Interviewer: The target is the Pasteurellaceae toxin YafO: MNIAHTRLFATHFDTESALFTFVNRFREWKENGEESSYYFGKDGFYSPIRSGLKHVHLVPIINLQAKNHWDRNWKIGSRRTSDTCLVYVEDNHDYLLISILPEPLAHAIAEQKEEKYRKTMAYFWQIAEQFFYYRNIIA

The starting design is a 67-residue minibinder: MTREEMELVLKRLILVAYLAGGREDLEALARRAARRFLSRVSDPEIRRQIAEVLEEILEKYRRQKAQ

Predicted starting complex, target first:
């Protein structure tokens, strides 16, 4: 399993150690599944399905109502959802971490009802295409 | 930079601090994330706006916690 990240993704973290801590949490989730990782919830492909572009919901720590629902679902084994996500590429067992979208962006960007969100999604598709087909990291 | 953009940057930095193993409570995490954001901004007006946006995020959180 190889996990790469964009330079954009790295800018989210204040230290290399912090970045690698997240990368290890992602690795654990992919190796052991959603029931073994509190931090990651519902995952899926963006539509249309191409170039391996996916998202996974992340624990919504800033929105306490959402976090209470997340915690309840965690305890009962139900799928966890939020309006916060990690955008990433999956190609078999190779991954590229692109960006973290805080609430309300996870749904707003996916819905693409505004030009700025359409531009952001187009950029993510370009990043995904470059990695999936050419192993280029352009961001 | 708009106040909406400041809010999104702060929210992302707070979440990332938590996911990277931050053990302090949410308000402490948020203040640490805000100090990182502020370290990259020299304009006093922008710095004041960032601090105001942070306090708005925390006030909303406190109101939810009190319910």
């Amino acid at each position: 399993m190889n996990i790469a990240h964009t330079r954009l993704f790295a800018t989210h973290f204040d230290t290399e150690s912090a970045l690698f801590t997240f990368v290890n949490r992602f690795r654990e989730w992919k190796e052991n599944g959603e029931e073994s990782s509190y931090y990651f919830g519902k995952d899926g492909f963006y539509s249309p399905i191409r170039s391996g572009l996916k998202h996974v919901h992340l624990v919504p720590i800033i929105n306490l109502q959402a976090k209470n629902h997340w915690d309840r679902n965690w305890k009962i084994g139900s799928r966890r959802t939020s309006d916060t996500c990690l955008v990433y590429v999956e190609d078999n067992h190779d991954y590229l971490l692109i960006s973290i979208l805080p609430e309300p962006l996870a749904h707003a960007i996916a819905e693409q009802k505004e030009e700025k969100y359409r531009k952001t999604m187009a950029y993510f598709w370009q990043i995904a295409e470059q990695f999936f087909y050419y192993r280029n990291i352009i961001a | 930079m708009t106040r909406e953009e400041m809010e999104l940057v702060l929210k992302r930095l707070i979440l990332v601090a938590y996911l990277a193993g931050g053990r302090e409570d949410l308000e402490a995490l948020a203040r640490r994330a805000a100090r990182r954001f502020l370290s990259r901004v020299s304009d006093p007006e922008i710095r004041r706006q960032i601090a105001e946006v942070l306090e708005e995020i925390l006030e909303k959180y406190r109101r939810q916690k009190a319910q």

How does it sit?

Designer: The first of its three helices lies across target His12, Phe13, Phe22, Tyr39, Ile61, Ile62 and Pro102. The second meets the target from Thr11 to Asp14, and the third rests on target Leu64. All structures and outcomes here come from a prediction model, and real binding may differ. Each design mutates the baseline, meaning the best binder so far.

Interviewer: What does Leu8Val/Arg12Met/Ala51Val do?

Designer: It is predicted to weaken binding. In helix 1, Val8 keeps target Pro102 and Leu105, while Met12 keeps target His12 and Pro102 but loses arginine's hydrogen bond to the Ile100 backbone. Binder position 51 makes no lasting contact. No single mutation can be blamed.

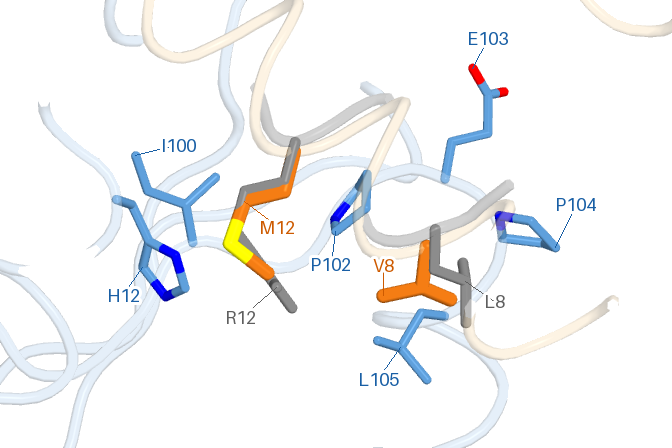
Arg12Met/Leu8Val near target His12, Pro102 and Leu105, with old side chains gray, new ones orange and target residues blue. Only one of the repeated predictions is pictured each time, with dashes for its possible hydrogen bonds; a bond that most other predictions lack is treated as absent in the text.

Interviewer: And Arg12Leu/Leu13Phe/Ile14His/Val16Ile?

Designer: Predicted affinity is much lower, and the binder cannot be placed reliably. Arg12, Ile14 and Val16 together cover target His12, Phe13, Ile62 and Pro102, so reshaping them all may spoil the fit of helix 1.

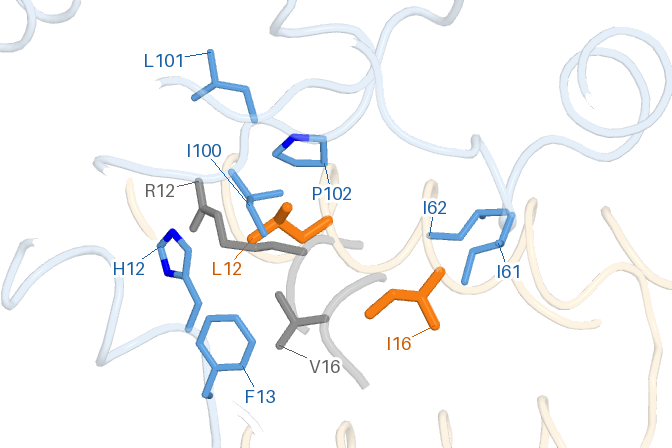
Arg12Leu/Val16Ile overlaid on the baseline pose, near target His12, Phe13 and Pro102.

Interviewer: What about Leu13Ile/Tyr18Glu/Leu19Lys/Arg36His?

Designer: It is predicted to bind far more weakly, with no dependable pose. Charges replace Tyr18 and Leu19, which lie against target Phe22, Tyr39, Val59 and Ile61, and burying charge there is probably costly. Histidine may also fall short of the target backbone that Arg36 bonds to.

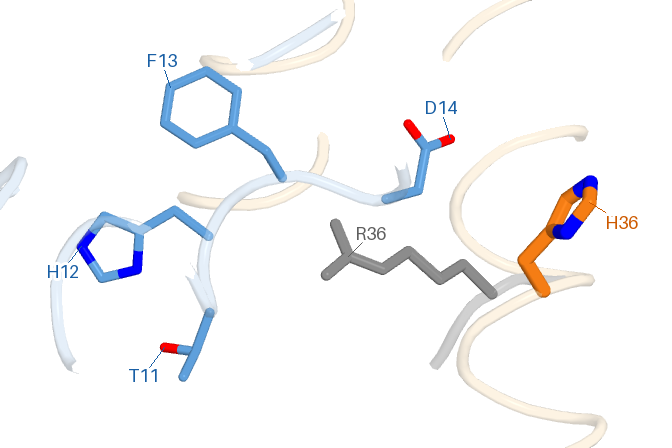
Arg36His overlaid on the baseline pose, beside target Thr11 through Asp14.

Interviewer: Leu13Ile/Leu19Lys/Leu26Ile/Tyr61Arg?

Designer: Predicted affinity is far lower, and the placement is uncertain. Lysine again replaces the leucine against target Phe22 and Tyr39, while arginine replaces the helix 3 ring on target Leu64. Both plausibly mismatch hydrophobic surfaces.

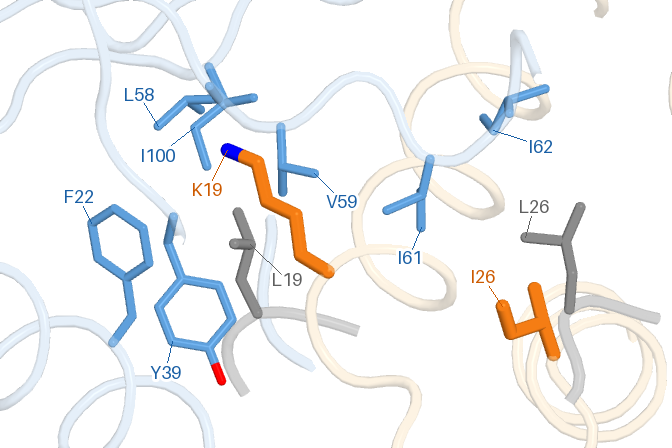
Leu19Lys/Leu26Ile overlaid on the baseline pose, near target Phe22, Tyr39 and Ile61.

Interviewer: How does Arg12Ala/Arg36Phe/Tyr61Leu/Gln67Ser fare?

Designer: It is predicted to weaken binding greatly. It removes two arginines that hydrogen-bond to the target backbone, and alanine offers little to cover target His12 and Pro102. Without a trustworthy pose, the cause stays open.

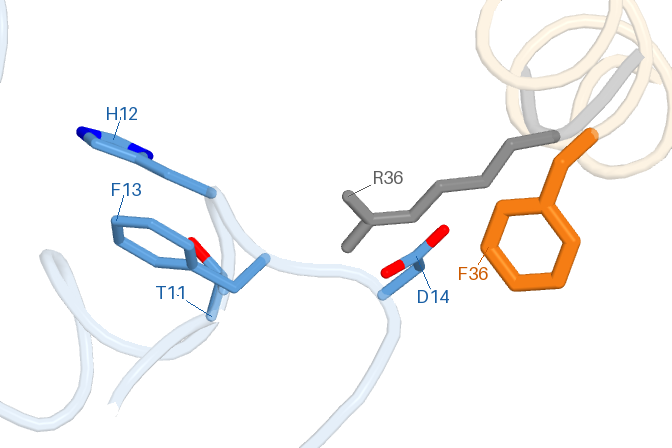
Arg36Phe overlaid on the baseline pose, beside target Thr11 through Asp14.

Interviewer: And Leu8Glu/Leu13Asn/Leu15Ile/Ala20Gly?

Designer: This design is predicted to bind more tightly and becomes the baseline. Binder position 15 moves from target Ile61 to Ile62, Thr84 and Pro102. Glu8 keeps target Leu105, Asn13 only grazes target His12, and Gly20 eases off target Ala18. New hydrogen bonds join binder Glu4 to target Tyr117, binder Lys11 to the target's Glu103 backbone, and the binder's Tyr18 backbone to target Arg25. Helix 1 may be settling better as a whole, though no mutation is isolated.

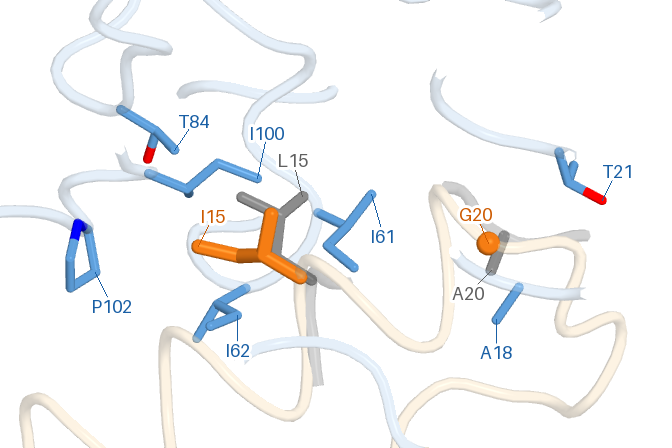
Leu15Ile/Ala20Gly near target Ala18, Ile62, Thr84 and Pro102.

Interviewer: What does Lys11Val/Gly20Ala/Arg23Pro do?

Designer: Predicted affinity is much lower. Val11 still touches target Ile62 and Pro102, but has no amine to bond with the Glu103 backbone. Ala20 meets target Phe13 and Ala18, and the bonds from binder Glu4 to target Tyr117 and binder Tyr18 to target Arg25 disappear. Proline might also strain the binder's loop.

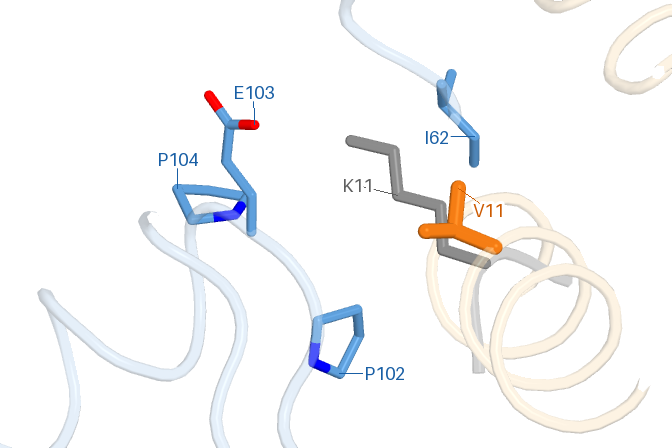
Lys11Val near target Ile62, Pro102 and Glu103.

Interviewer: Lys11Phe/Val16Glu/Gly20Glu?

Designer: It is predicted to bind much more weakly, with no reliable placement. Phenylalanine cannot make lysine's hydrogen bond, and Glu16 puts a charge where valine meets target His12 and Phe13. Nearby target Asp14 may repel the added acid.

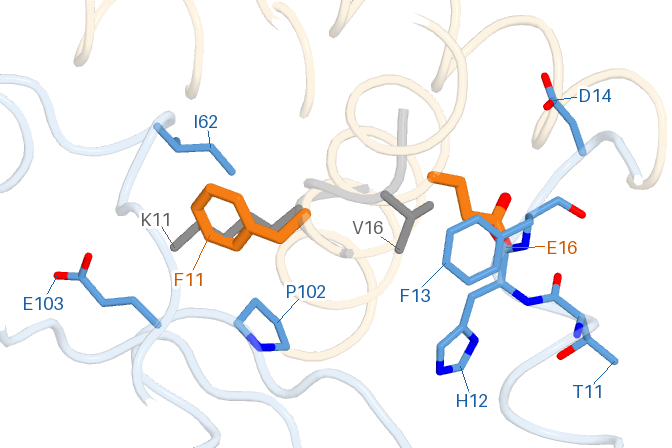
Lys11Phe/Val16Glu overlaid on the baseline pose, near target His12, Phe13 and Glu103.

Interviewer: What about Ile14Leu/Ile15Leu/Gly20Lys/Gly21Gln?

Designer: That is predicted to weaken binding sharply. Leu15 shifts to target Leu58 and Ile61, Leu14 also reaches target Ile61, and Lys20 leans on target Thr21. At the helix's other end, Glu4 loses target Lys116 and Tyr117. Replacing both glycines may displace the helix.

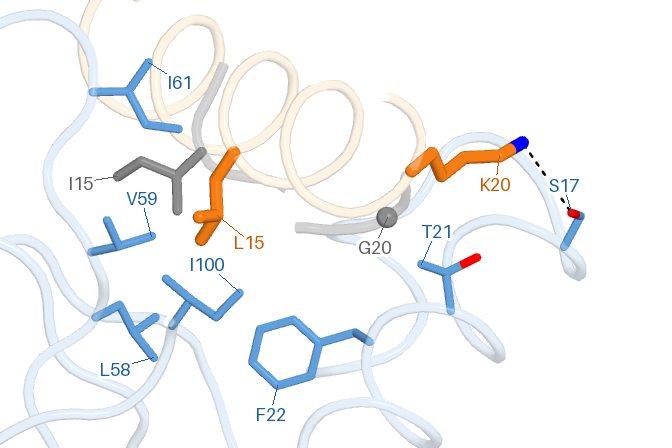
Ile15Leu/Gly20Lys near target Thr21, Leu58 and Ile61.

Interviewer: And Glu8Arg/Gly20Asn/Leu26Met?

Designer: Predicted affinity is far lower. Yet packing grows: Arg8 adds target Pro102, Asn20 meets target Ala18, and Met26 covers target Ile61 and Ile62. Binder Tyr18 loses its bond to target Arg25 and binder Leu19 leaves target Leu58, so the end of helix 1 may sit less well.

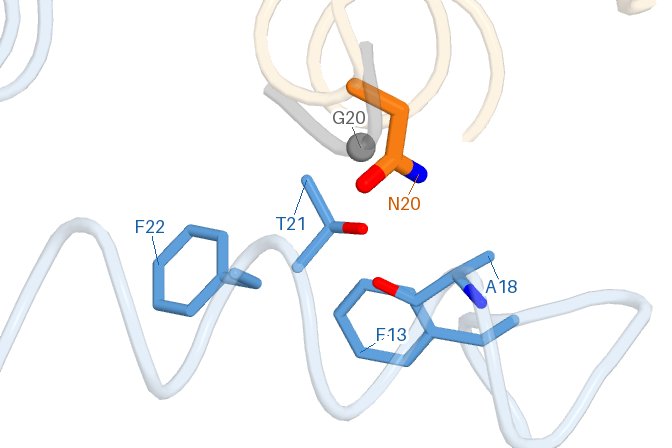
Gly20Asn near target Phe13, Ala18, Thr21 and Phe22.

Interviewer: How does Ile15Leu/Val16Thr/Leu58Ile/Lys65Ala fare?

Designer: Predicted affinity is about the same, so the baseline stays. Leu15 turns to target Leu58 and Ile61, Thr16 adds a hydrogen bond to the target's His12 backbone, and Ala65 nearly leaves target Leu64. Binder Glu5 takes over Glu4's salt bridge to target Lys116. Gains and losses may cancel.

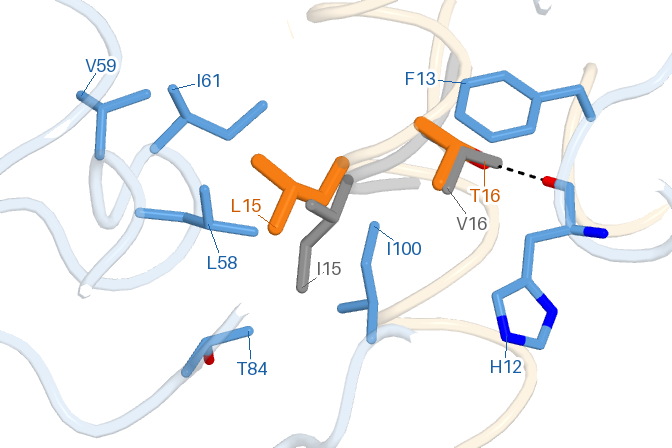
Ile15Leu/Val16Thr near target His12, Phe13, Leu58 and Ile61.

Interviewer: Tyr18Asn/Arg36Lys/Ile57Val/Lys65Arg?

Designer: It is predicted to bind far more weakly. Asn18 keeps target Ile61 but loses Tyr39, Val59 and the bond to Arg25, suggesting that this patch needs a broad ring. Lys36 forms a salt bridge with target Asp14 but drops the bond to the His12 backbone. The helix 3 substitutes keep their predecessors' contacts.

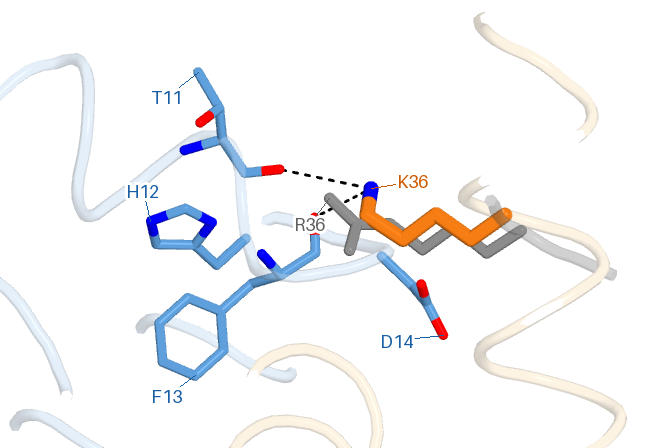
Arg36Lys beside target Thr11 through Asp14.

Interviewer: What does Ile15Leu/Leu19Phe/Gly20Ala do?

Designer: It is predicted to leave binding essentially unchanged, and is not carried forward. Phe19 keeps leucine's partners and adds target Phe40 and Val59, so this hydrophobic pocket seems to have room for a ring. Leu15 moves to target Leu58 and Ile61, and Ala20 rests on target Ala18. Losing binder Tyr18's bond to target Arg25 and binder Arg32's salt bridge to target Asp14 may offset the extra packing.

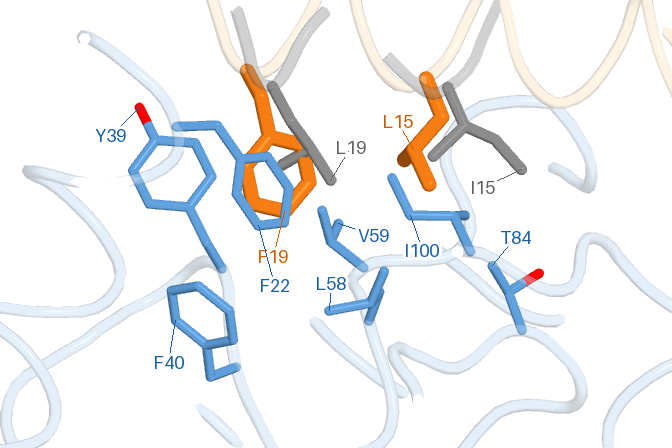
Leu19Phe/Ile15Leu near target Phe22, Tyr39, Phe40 and Leu58.

Interviewer: And Val16Met/Gly20Ser/Arg36Lys?

Designer: Predicted affinity is lower. Met16 extends to target Phe9 and Ile100, and Ser20 bonds to the target's Ala18 backbone, while Lys36 lets go of target Phe13. The added bulk on helix 1 may crowd this surface.

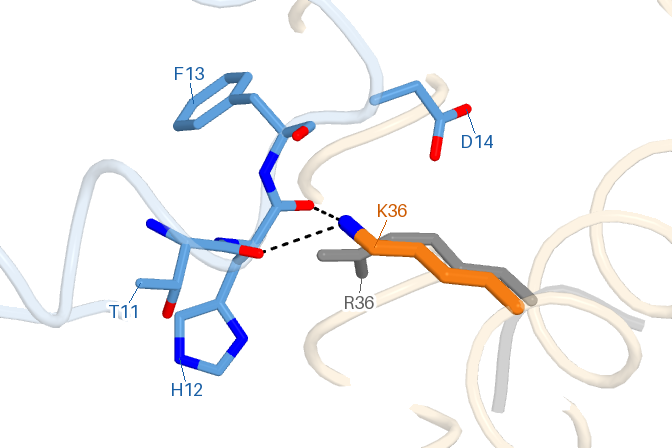
Arg36Lys near target Thr11, His12, Phe13 and Asp14.

Interviewer: What about Arg12Gln/Arg23Tyr/Tyr61Gln/Gln67Asn?

Designer: It is predicted to weaken binding greatly. Tyr23 replaces a like-charge encounter with target Arg25 with a hydrogen bond. However, Gln12 loses target His12 and the Ile100 backbone bond, Gln61 only brushes target Leu64, and Asn67 loses target Gln65. Those losses probably dominate.

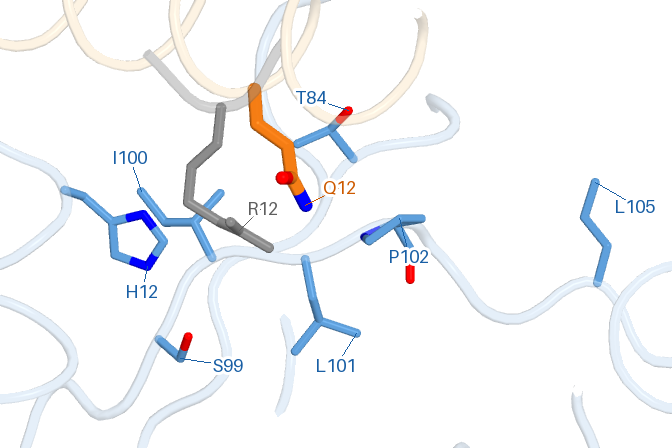
Arg12Gln near target His12, Ile100 and Pro102.

Interviewer: Arg12Met/Val16Ala/Arg36Leu?

Designer: It is predicted to strengthen binding and becomes the baseline. Both arginines' bonds to the target backbone go, but Met12 lies against target His12 and Pro102, Ala16 keeps target His12 and Phe13, and Leu36 covers target His12 through Asp14. Binder Asn13 now hydrogen-bonds to target His12, and binder Arg40 to the target's Thr11 backbone. Smaller nonpolar side chains may let these neighbors approach. Since Arg12Met also appears in a design with lower predicted affinity, the combination seems to matter.

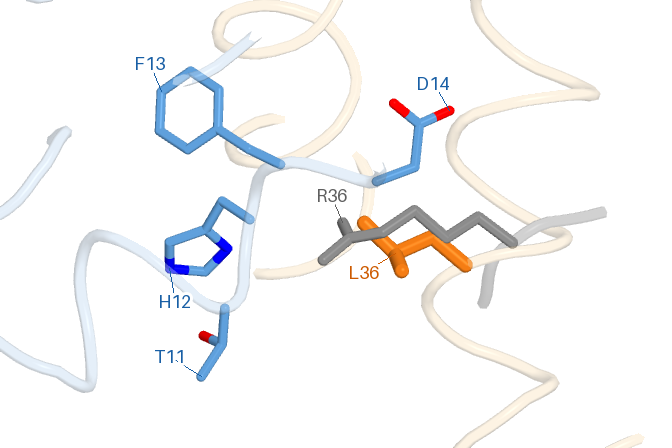
Arg36Leu beside target Thr11 through Asp14.

Interviewer: How does Tyr18Arg/Gly20Leu/Lys65Asn fare?

Designer: Predicted affinity is much lower, and no credible pose emerges. Arginine replaces the ring on target Tyr39, Val59 and Ile61, while leucine adds bulk where glycine skims target Ala18 and Thr21. Either could unseat helix 1.

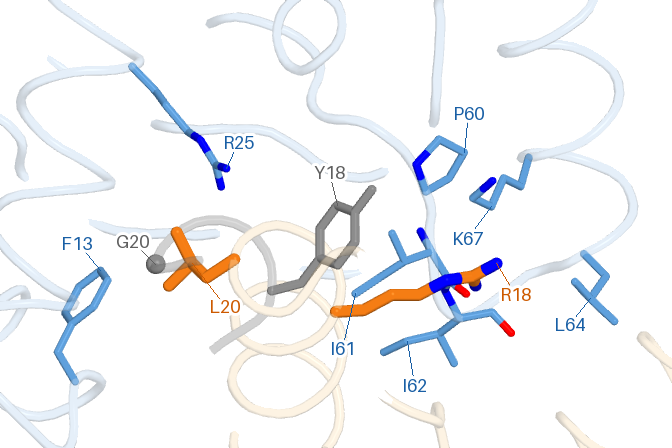
Gly20Leu/Tyr18Arg overlaid on the baseline pose, near target Phe13, Arg25 and Ile61.

Interviewer: And Ala16Tyr/Arg23Ser/Leu36Arg?

Designer: It is predicted to bind much more weakly. Tyr16 reaches target Phe9 and bonds to the Ile100 backbone, Arg36 again bonds to the target backbone, and Ser23 has no lasting partner. But binder Asn13 loses its bond to target His12, and binder Glu4 loses target Lys116 and Tyr117. Two large side chains around target His12 may push helix 1 out of position.

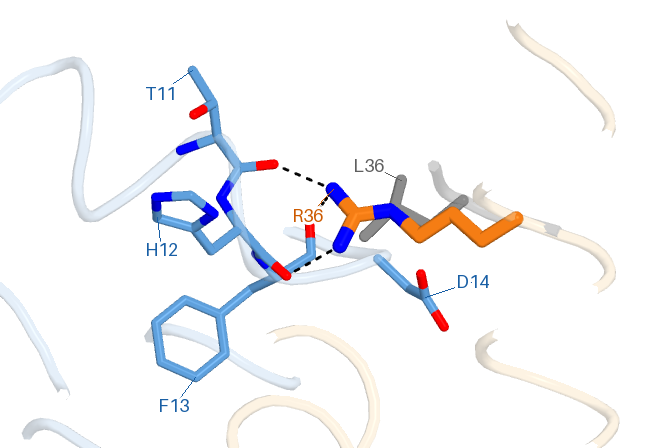
Leu36Arg beside target Thr11 through Asp14.

Interviewer: What does Lys11Arg/Ala16Tyr/Arg40Tyr do?

Designer: It is predicted to weaken binding. Arg11 keeps target Ile62 but loses Pro102 and Glu103, and Tyr40 retains the bond to target Thr11 without the packing. Tyr16 again reaches target Phe9 and Ile100 while binder Glu4 loses the same partners, turning to target Lys113. That also suggests a shifted helix.

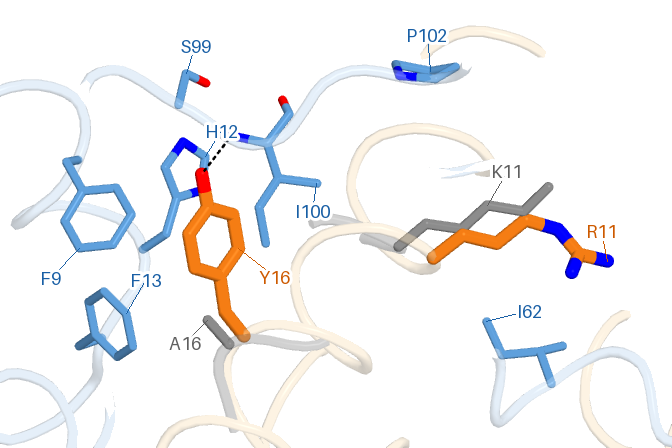
Ala16Tyr/Lys11Arg near target Phe9, His12, Ile62 and Ile100.

Interviewer: Which design is best overall?

Designer: The one carrying Leu8Glu/Arg12Met/Leu13Asn/Leu15Ile/Val16Ala/Ala20Gly/Arg36Leu. It has a confidently modelled interface and is predicted to bind more tightly than the start.

Its sequence is: MTREEMEEVLKMNIIAAYLGGGREDLEALARRAARLFLSRVSDPEIRRQIAEVLEEILEKYRRQKAQ

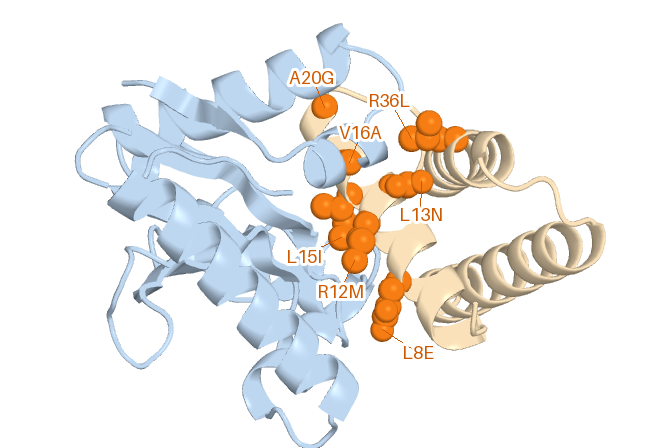
The final complex, with the target pale blue, the binder pale orange and side chains that differ from the start as orange spheres.

Interviewer: So what does this target want from a binder?

Designer: Mutations come in groups here, so preferences at single positions are inferences. The predictions favor a hydrophobic face on helix 1: isoleucine or leucine at 15, Tyr18 across target Tyr39, Val59 and Ile61, and leucine or phenylalanine at 19 against target Phe22. Around target His12 and Phe13, they favor binder Met12, Ala16 and Leu36 together, with hydrogen bonds from binder Asn13 and Arg40. At the edges, they favor keeping Lys11 on the target's Glu103 backbone, Glu4 by target Lys116 and Tyr117, and Tyr61 on target Leu64.

They disfavor charge at binder positions 16, 18 and 19, bulk at 16, and anything larger than glycine or alanine at 20. Extra contacts from a bigger side chain seem to count for little if the rest of helix 1 loses its fit.